Q: The target is a DUF1232 domain-containing protein from Methanobacteriaceae.

Target sequence: MPKIFKEFYDALTENLDSYNGQYASFIDNGPKLYKLLSNLLMNYNKELDSEDKMKINAAISYYVVPLDVIPESEYGPYGYIDDIYICVYVIKDLIKKYGIEEINQFWEEIEELSEVIEESYEKTTILLDDTDEILKYIGLIE

Starting minibinder: NHPPTRFEKRVFRFIRILQNARKMHRASIARLKAEGTGEARDKARDTTEKINVINELISELREYVQ

The two are predicted to dock like this:
């Protein structure tokens, strides 16, 4: 992972680790999904077409773009639900196109990738009101 | 001299979103530094890291449309 992406990854994990309270365990998938997308962008770039790279860029960007809705840093771990959804949306598209075996080569976590994706998608779609609005804002759908 | 493709328009829109985000973060950093507290300094550092990611993402996006 490039140093710039790693520094922000460390900030994400530190924010969750330092939180004084309880939160749903699937939120810990957020930094892991960010790491996967960062690895794909930097290390699978020759195989990815420009559309795929743009989608990965959009998912990573959502962590760093200030939105009018809820700033993640001010609402604790639950501020990351939108980010997790965007990451899973893009990763599911990549898995569909390239196959889970190809994407899994860039997954560095102990957990099973398919189970992380399934849990994160299910729980974020239950908690979010209008996922289409989020996707349209960041340019993943029209 | 060629009109942008539909893909290039999406990339340009995304670059503008990132440029606006960077502008907002720079303003936030200026306010946090003016506060001068330890908490404000920590938030300014975190916000600087967001700008670093934004800069890398803009650089990548520009390559897609060259």
């Amino acid at each position: 992972m490039p140093k710039i992406f790693k520094e922000f990854y460390d900030a994400l994990t530190e924010n969750l680790d330092s939180y004084n309270g309880q939160y749903a365990s699937f939120i810990d998938n957020g930094p892991k999904l960010y790491k996967l997308l960062s690895n794909l962008l930097m290390n699978y770039n020759k195989e990815l077409d420009s559309e795929d790279k743009m989608k990965i860029n959009a998912a990573i960007s959502y962590y760093v773009v200030p939105l009018d809705v809820i700033p993640e840093s001010e609402y604790g771990p639950y501020g990351y639900i939108d980010d997790i959804y965007i990451c899973v949306y893009v990763i599911k598209d990549l898995i569909k196109k390239y196959g889970i075996e190809e994407i899994n080569q860039f997954w560095e976590e102990i957990e099973e990738l398919s189970e992380v994706i399934e849990e994160s998608y299910e729980k974020t779609t239950i908690l979010l009101d209008d996922t289409d609005e989020i996707l349209k804002y960041i340019g993943l759908i029209e | 001299n060629h009109p942008p493709t539909r893909f290039e328009k999406r990339v340009f829109r995304f670059i503008r979103i990132l440029q606006n985000a960077r502008k907002m973060h720079r303003a936030s950093i200026a306010r946090l530094k003016a506060e001068g507290t330890g908490e404000a300094r920590d938030k300014a550092r975190d916000t600087t890291e967001k700008i670093n990611v934004i800069n890398e993402l803009i650089s990548e996006l520009r390559e897609y449309v060259q």

A: All structures and binding effects here are computed predictions, not measurements.

Q: Binder Phe14, in helix 1, rests against target Asn57, Ala58, Ser61 and Ile138. Say we engineer in F14Y. Gain, loss, or no real change in binding?

A: No real change is predicted, so the starting design remains our reference. Tyr14 keeps only the contacts with target Ala58 and Ile138, and its hydroxyl appears to add nothing useful.

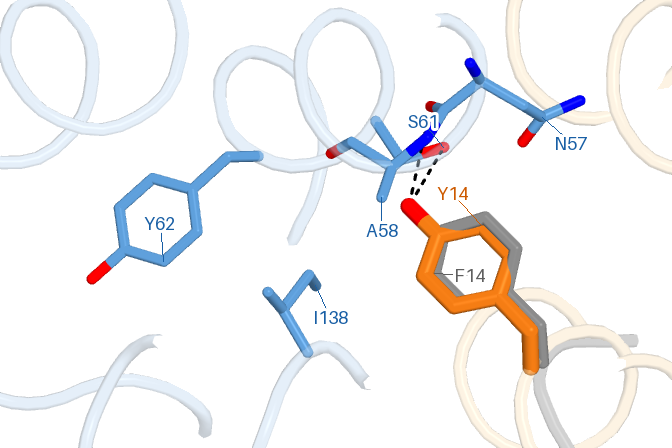
F14Y near target Asn57, Ala58, Ser61 and Ile138, with the old side chain gray, the new one orange and target residues blue. The close-ups each come from a single predicted structure, whose polar contacts are dashed; only those that persist from model to model count as bonds in the text.

Q: In binder helix 2, Val53 touches target Phe5, Phe8 and Val64; Leu57 touches target Phe5, Asn57, Ile60 and Ser61; and Glu60 grazes target Met42 and Asn57. How would you characterise the combined impact of V53L, L57K and E60A?

A: The bound state is predicted to be destabilised, and the binder cannot be placed reliably. A lysine among nonpolar groups is a plausible cause, but any of the three edits could contribute.

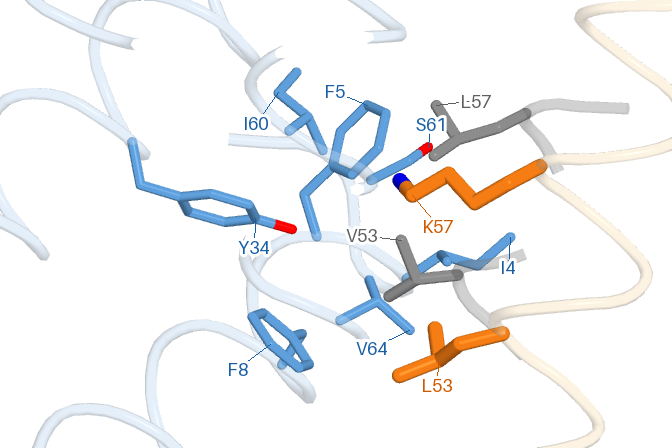
L57K and V53L near target Phe5, Phe8, Ile60 and Val64.

Q: Does V53R alone, replacing the valine beside target Phe5, Phe8 and Val64, enhance binding?

A: No, it reduces predicted binding. No dependable structure emerges, but this hydrophobic patch probably offers a long, charged arginine little in return for the water it must shed.

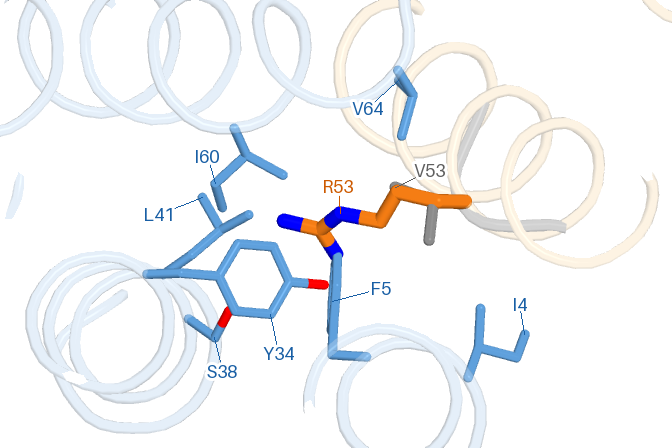
V53R laid onto the reference pose, near target Ile4, Phe5, Tyr34 and Val64.

Q: Binder Tyr64, near the end of helix 2, lies against target Lys53. Does Y64A leave affinity intact?

A: No, predicted affinity drops. The bound arrangement is uncertain, though alanine is presumably too short to cover the surface that tyrosine reaches.

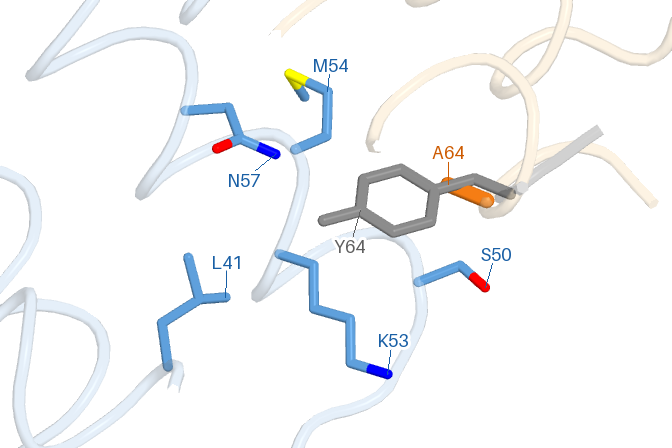
Y64A near target Ser50, Lys53 and Met54.

Q: Binder Leu18, in helix 1, only brushes target Ser61 and Val65. Is the L18A variant worth synthesizing for tighter binding?

A: No, it is expected to bind worse, and its placement is unclear. Such light contacts hardly explain the loss; leucine may also support the binder's own fold.

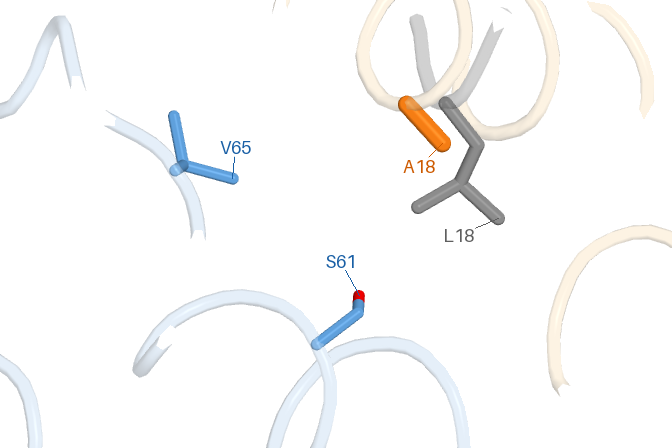
L18A beside target Ser61 and Val65.

Q: Does Y64R, replacing the tyrosine against target Lys53, weaken the interaction?

A: No, the modelled interaction is essentially unaffected, and the reference stays. Arg64 still lies along target Lys53 despite their like charges. Elsewhere, binder Arg10 gains target Met54, while binder Phe7 loses target Glu51. Given the alanine result, reach seems to matter more here than an aromatic ring.

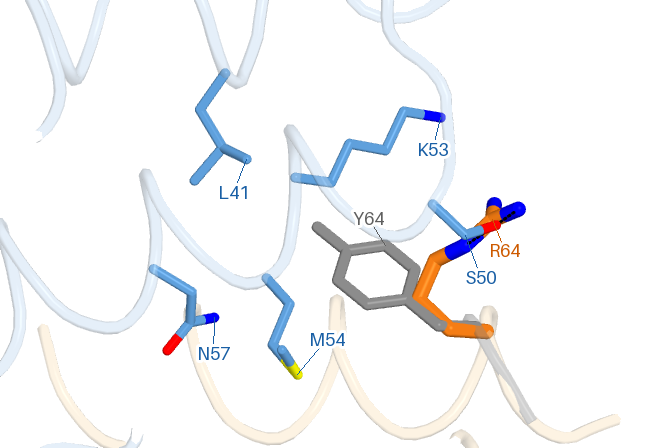
Y64R near target Ser50, Lys53 and Met54.

Q: Say we introduce L57E, where the leucine meets target Phe5, Asn57, Ile60 and Ser61. Gain, loss, or no real change?

A: A large predicted loss, with no trustworthy bound structure. Burying a carboxylate beside target Phe5 and Ile60 would likely be costly, and it sacrifices leucine's hydrophobic surface.

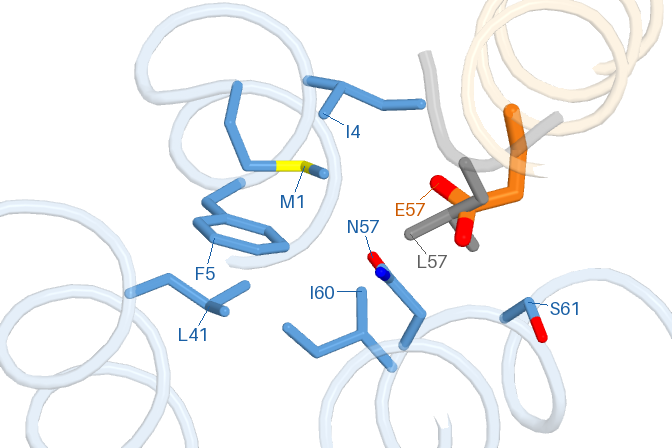
L57E near target Phe5, Asn57, Ile60 and Ser61.

Q: How does L57Y, replacing that same leucine in that same pocket, affect the bound state?

A: It is predicted to be destabilised. The new contacts cannot be assigned, but tyrosine is uncharged, which suggests that the pocket also selects for size and shape.

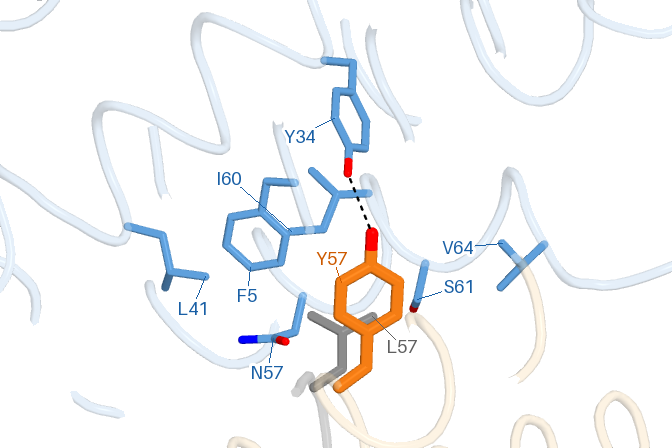
L57Y near target Phe5, Tyr34, Ile60 and Ser61.

Q: Back to binder Phe14, against target Asn57, Ala58, Ser61 and Ile138. Does the F14L variant enhance binding?

A: Yes, it greatly enhances predicted binding and becomes the reference. Leu14 keeps target Ala58 and Ile138. Binder Arg10 and Val11 now reach target Met54, and binder Leu18 settles against target Ser61, although binder Ile17 loses target Val65. A side chain smaller than phenylalanine or tyrosine may let helix 1 seat more snugly.

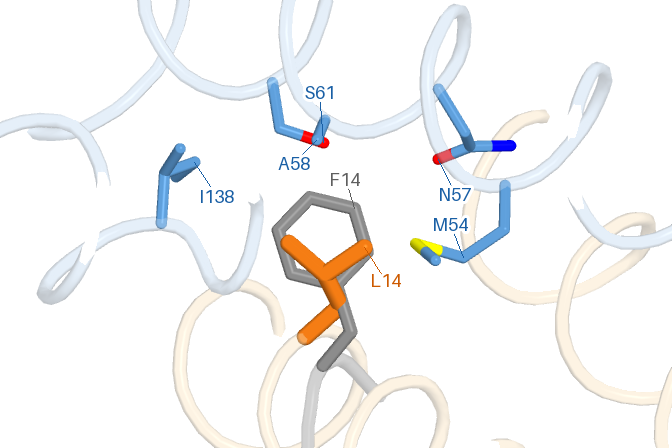
F14L near target Met54, Ala58, Ser61 and Ile138.

Q: Binder Glu49, in helix 2, touches the similarly charged target Glu7. Does E49K leave affinity unchanged?

A: No, predicted affinity increases, and E49K joins F14L in the reference. Lys49 only skims target Glu7 and Ala11, and binder Arg6 loses a contact with target Glu142. The benefit probably comes from relieving repulsion more than from any new bond.

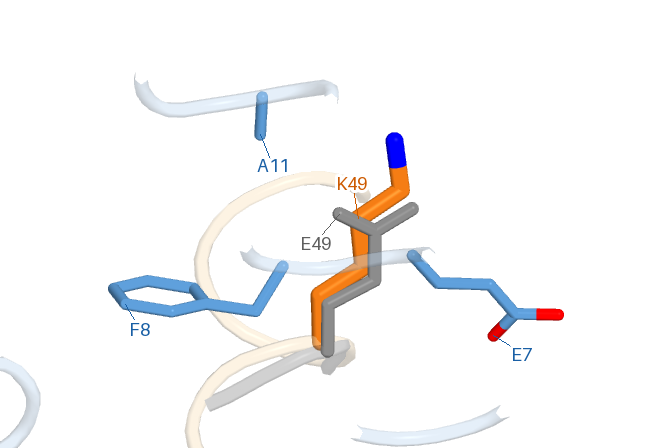
E49K beside target Glu7, Phe8 and Ala11.

Q: In this reference, binder Leu57 still contacts target Phe5, Asn57, Ile60 and Ser61. Is L57Y worth making here?

A: No, it is expected to bind far worse. Tyr57 hydrogen-bonds to target Tyr34 but loses target Asn57. Binder Ile17 gains target Ile138, while binder Leu61 loses target Met54. The bulky ring may disturb helix 2 more than a hydrogen bond can repay.

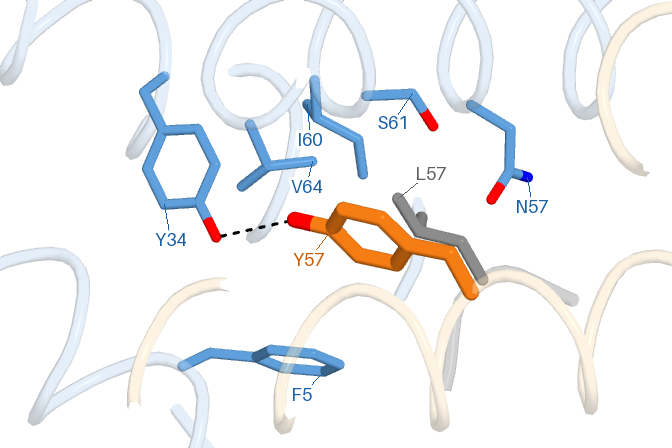
L57Y near target Phe5, Tyr34, Asn57 and Ile60.

Q: Binder Phe7 touches target Ser50, Glu51 and Met54, and binder Leu14 touches target Ala58 and Ile138. Binder Tyr64 now meets target Lys53 and Met54 and hydrogen-bonds to target Asn57. Do F7Y, L14F and Y64F together weaken the interaction?

A: Yes, the predicted weakening is large. Tyr7 hydrogen-bonds to the backbone of target Ser50, Phe14 recovers its former contacts, and Phe64 lacks the bond to target Asn57. Binder Val11 and Leu61 both lose target Met54. Reversing F14L is the likeliest cause, though the other edits may contribute.

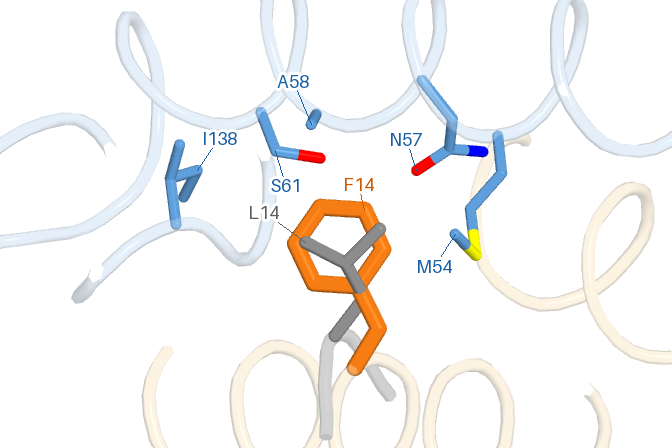
L14F near target Met54, Asn57, Ala58 and Ile138.

Q: Binder Arg10 forms a salt bridge with target Glu51, touches target Met54 and hydrogen-bonds to the target backbone at Gly139 and Leu140. Binder Leu18 meets target Ser61, and binder Glu60 grazes target Phe5, Leu41 and Asn57. Say we combine R10A, L18K and E60V. Gain, loss, or no real change?

A: A large computed loss, with the binder's position unresolved. Alanine cannot supply arginine's polar bonds, and lysine adds charge to a nonpolar position, but the effects cannot be separated.

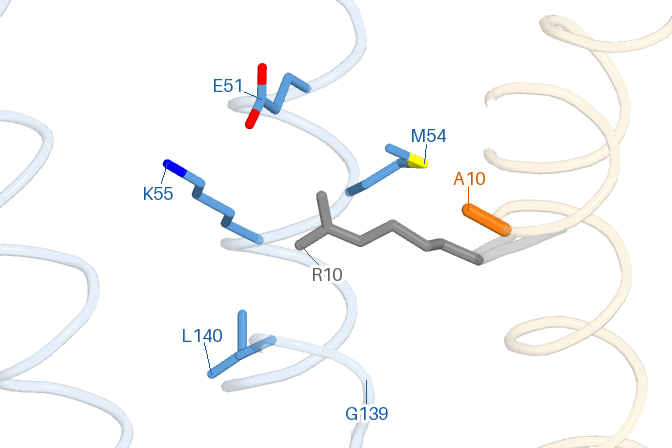
R10A near target Glu51, Met54, Gly139 and Leu140.

Q: Binder Leu61, in helix 2, sits against target Met54 and Asn57. How would you characterise the impact of L61H?

A: The modelled bound state is strongly destabilised. Binder His61 and Glu60 both hydrogen-bond to target Asn57, but binder positions 61 and 11 lose target Met54. Nonpolar cover for that methionine seems more valuable than the added polar bonds.

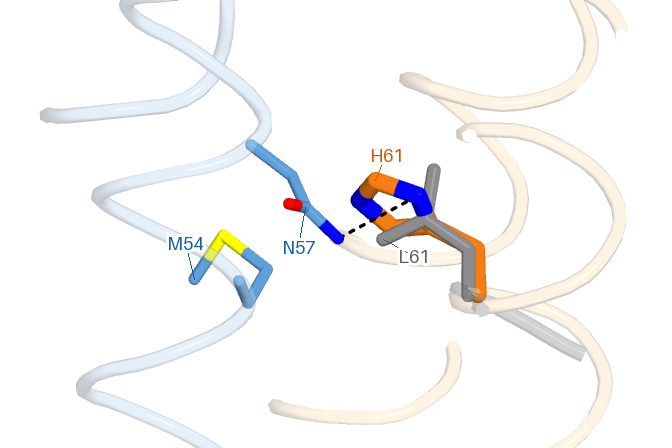
L61H beside target Met54 and Asn57.

Q: Binder Glu56 touches target Phe5; binder Glu60 skims target Phe5, Leu41 and Asn57; and binder Tyr64 meets target Lys53, Met54 and Asn57. Does the variant with E56F, E60D and Y64L enhance binding?

A: No, predicted binding is about the same, so the edits are not kept. Phe56 adds target Met42, Asp60 hydrogen-bonds to target Asn57, and Leu64 covers target Ser50, Lys53 and Met54. However, binder Leu57 loses target Phe5 and binder Leu61 loses target Met54, which may cancel the gains.

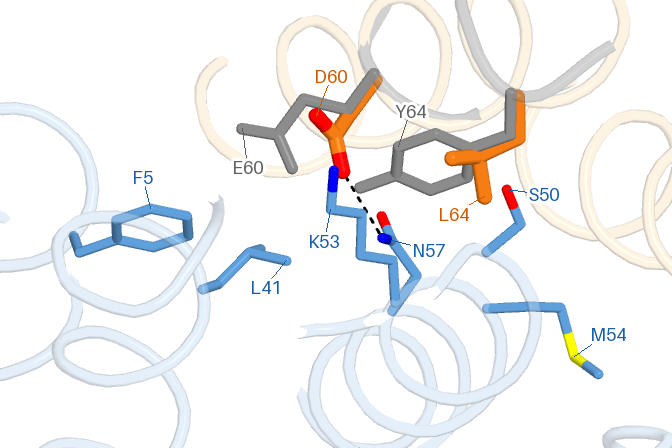
Y64L and E60D near target Ser50, Lys53, Met54 and Asn57.

Q: Binder Leu18, Met24 and Ile54 contact target Ser61, Pro66 and Val64, respectively. Do L18K, M24Y and I54A together leave affinity intact?

A: No, predicted affinity drops sharply. Lys18 hydrogen-bonds to target Asn57 and Ser61, and Tyr24 keeps target Pro66, but Ala54 makes no lasting contact. Binder Leu14 and Ile17 also lose target Ile138 and Tyr137, respectively. Lost packing and a partly buried charge could both be responsible.

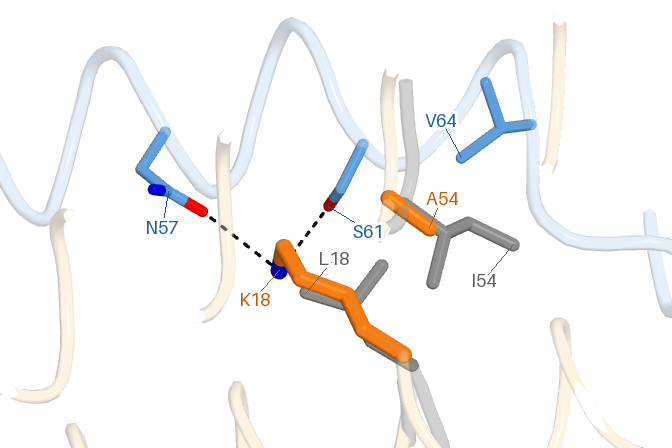
L18K and I54A near target Asn57, Ser61 and Val64.

Q: Binder Asp42, in helix 2, has no consistent target partner. Binder Glu60 still skims target Phe5, Leu41 and Asn57, and binder Tyr64 meets target Lys53, Met54 and Asn57. Is a variant with D42K, E60L and Y64L worth synthesizing?

A: Yes, likely worth it: predicted binding improves, and it becomes the reference. Lys42 hydrogen-bonds to target Asn15, Leu60 rests against target Leu41, and Leu64 covers target Ser50, Lys53 and Met54. Binder Arg10 adds a salt bridge to target Glu142. Wider hydrophobic contact and a polar bond at the edge may both help, but no single edit can take the credit.

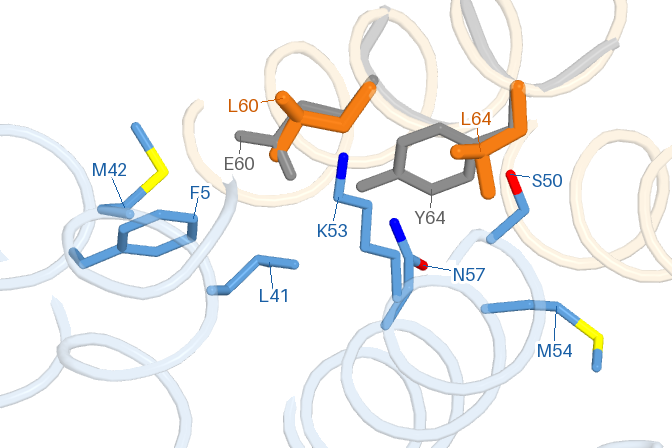
Y64L and E60L near target Leu41, Ser50, Lys53 and Met54.

Q: Binder Glu56 still lies against target Phe5. Does E56F alone weaken the interaction?

A: No, the predicted interaction is essentially unaffected, and the reference stays. Phe56 touches target Ile4, Phe5 and Met42. The contacts do not explain why this broader coverage brings no gain.

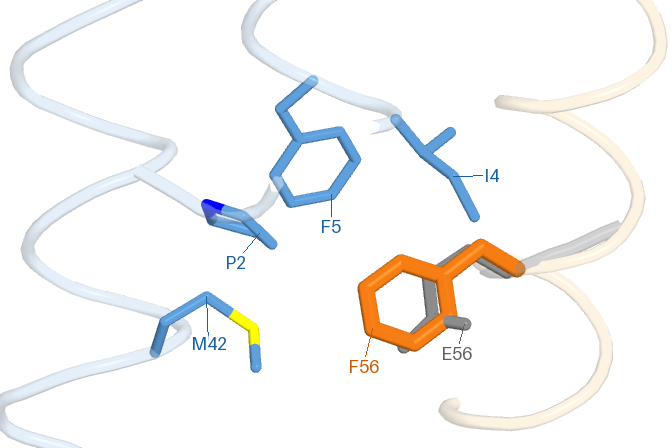
E56F near target Pro2, Ile4, Phe5 and Met42.

Q: Which design is best overall?

A: The one carrying F14L, D42K, E49K, E60L and Y64L, which is predicted to bind far better than the starting design.

Its sequence: NHPPTRFEKRVFRLIRILQNARKMHRASIARLKAEGTGEARKKARDTTKKINVINELISLLRELVQ

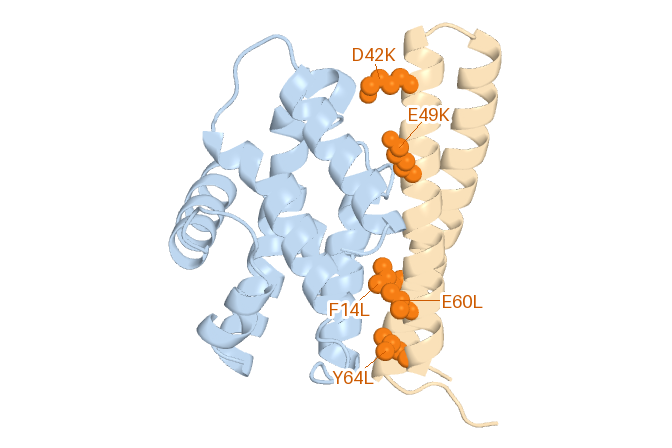
The final complex, with the target pale blue, the binder pale orange and side chains that differ from the start as orange spheres.

Q: What does this target want from a binder?

A: The predictions favor a closely fitting hydrophobic face on both helices. At its centre, leucine is preferred to an aromatic ring at binder position 14, against target Ala58 and Ile138, and at position 57, against target Phe5 and Ile60. Binder Val53 and Ile54 cover the patch around target Val64, binder Leu18 meets target Ser61, and binder Phe7, Val11 and Leu61 surround target Met54. Binder position 64 accepts varied side chains larger than alanine.

Around that face, the favored design keeps binder Arg10 beside target Glu51 and Glu142, and puts lysine at binder position 49, near target Glu7. Binder Lys42, Leu60 and Leu64 are supported only as a group.

The predictions argue against charge at binder positions 53 and 57, alanine at 18 or 64, glutamate facing target Glu7, and trading well-fitted nonpolar contacts for hydrogen bonds.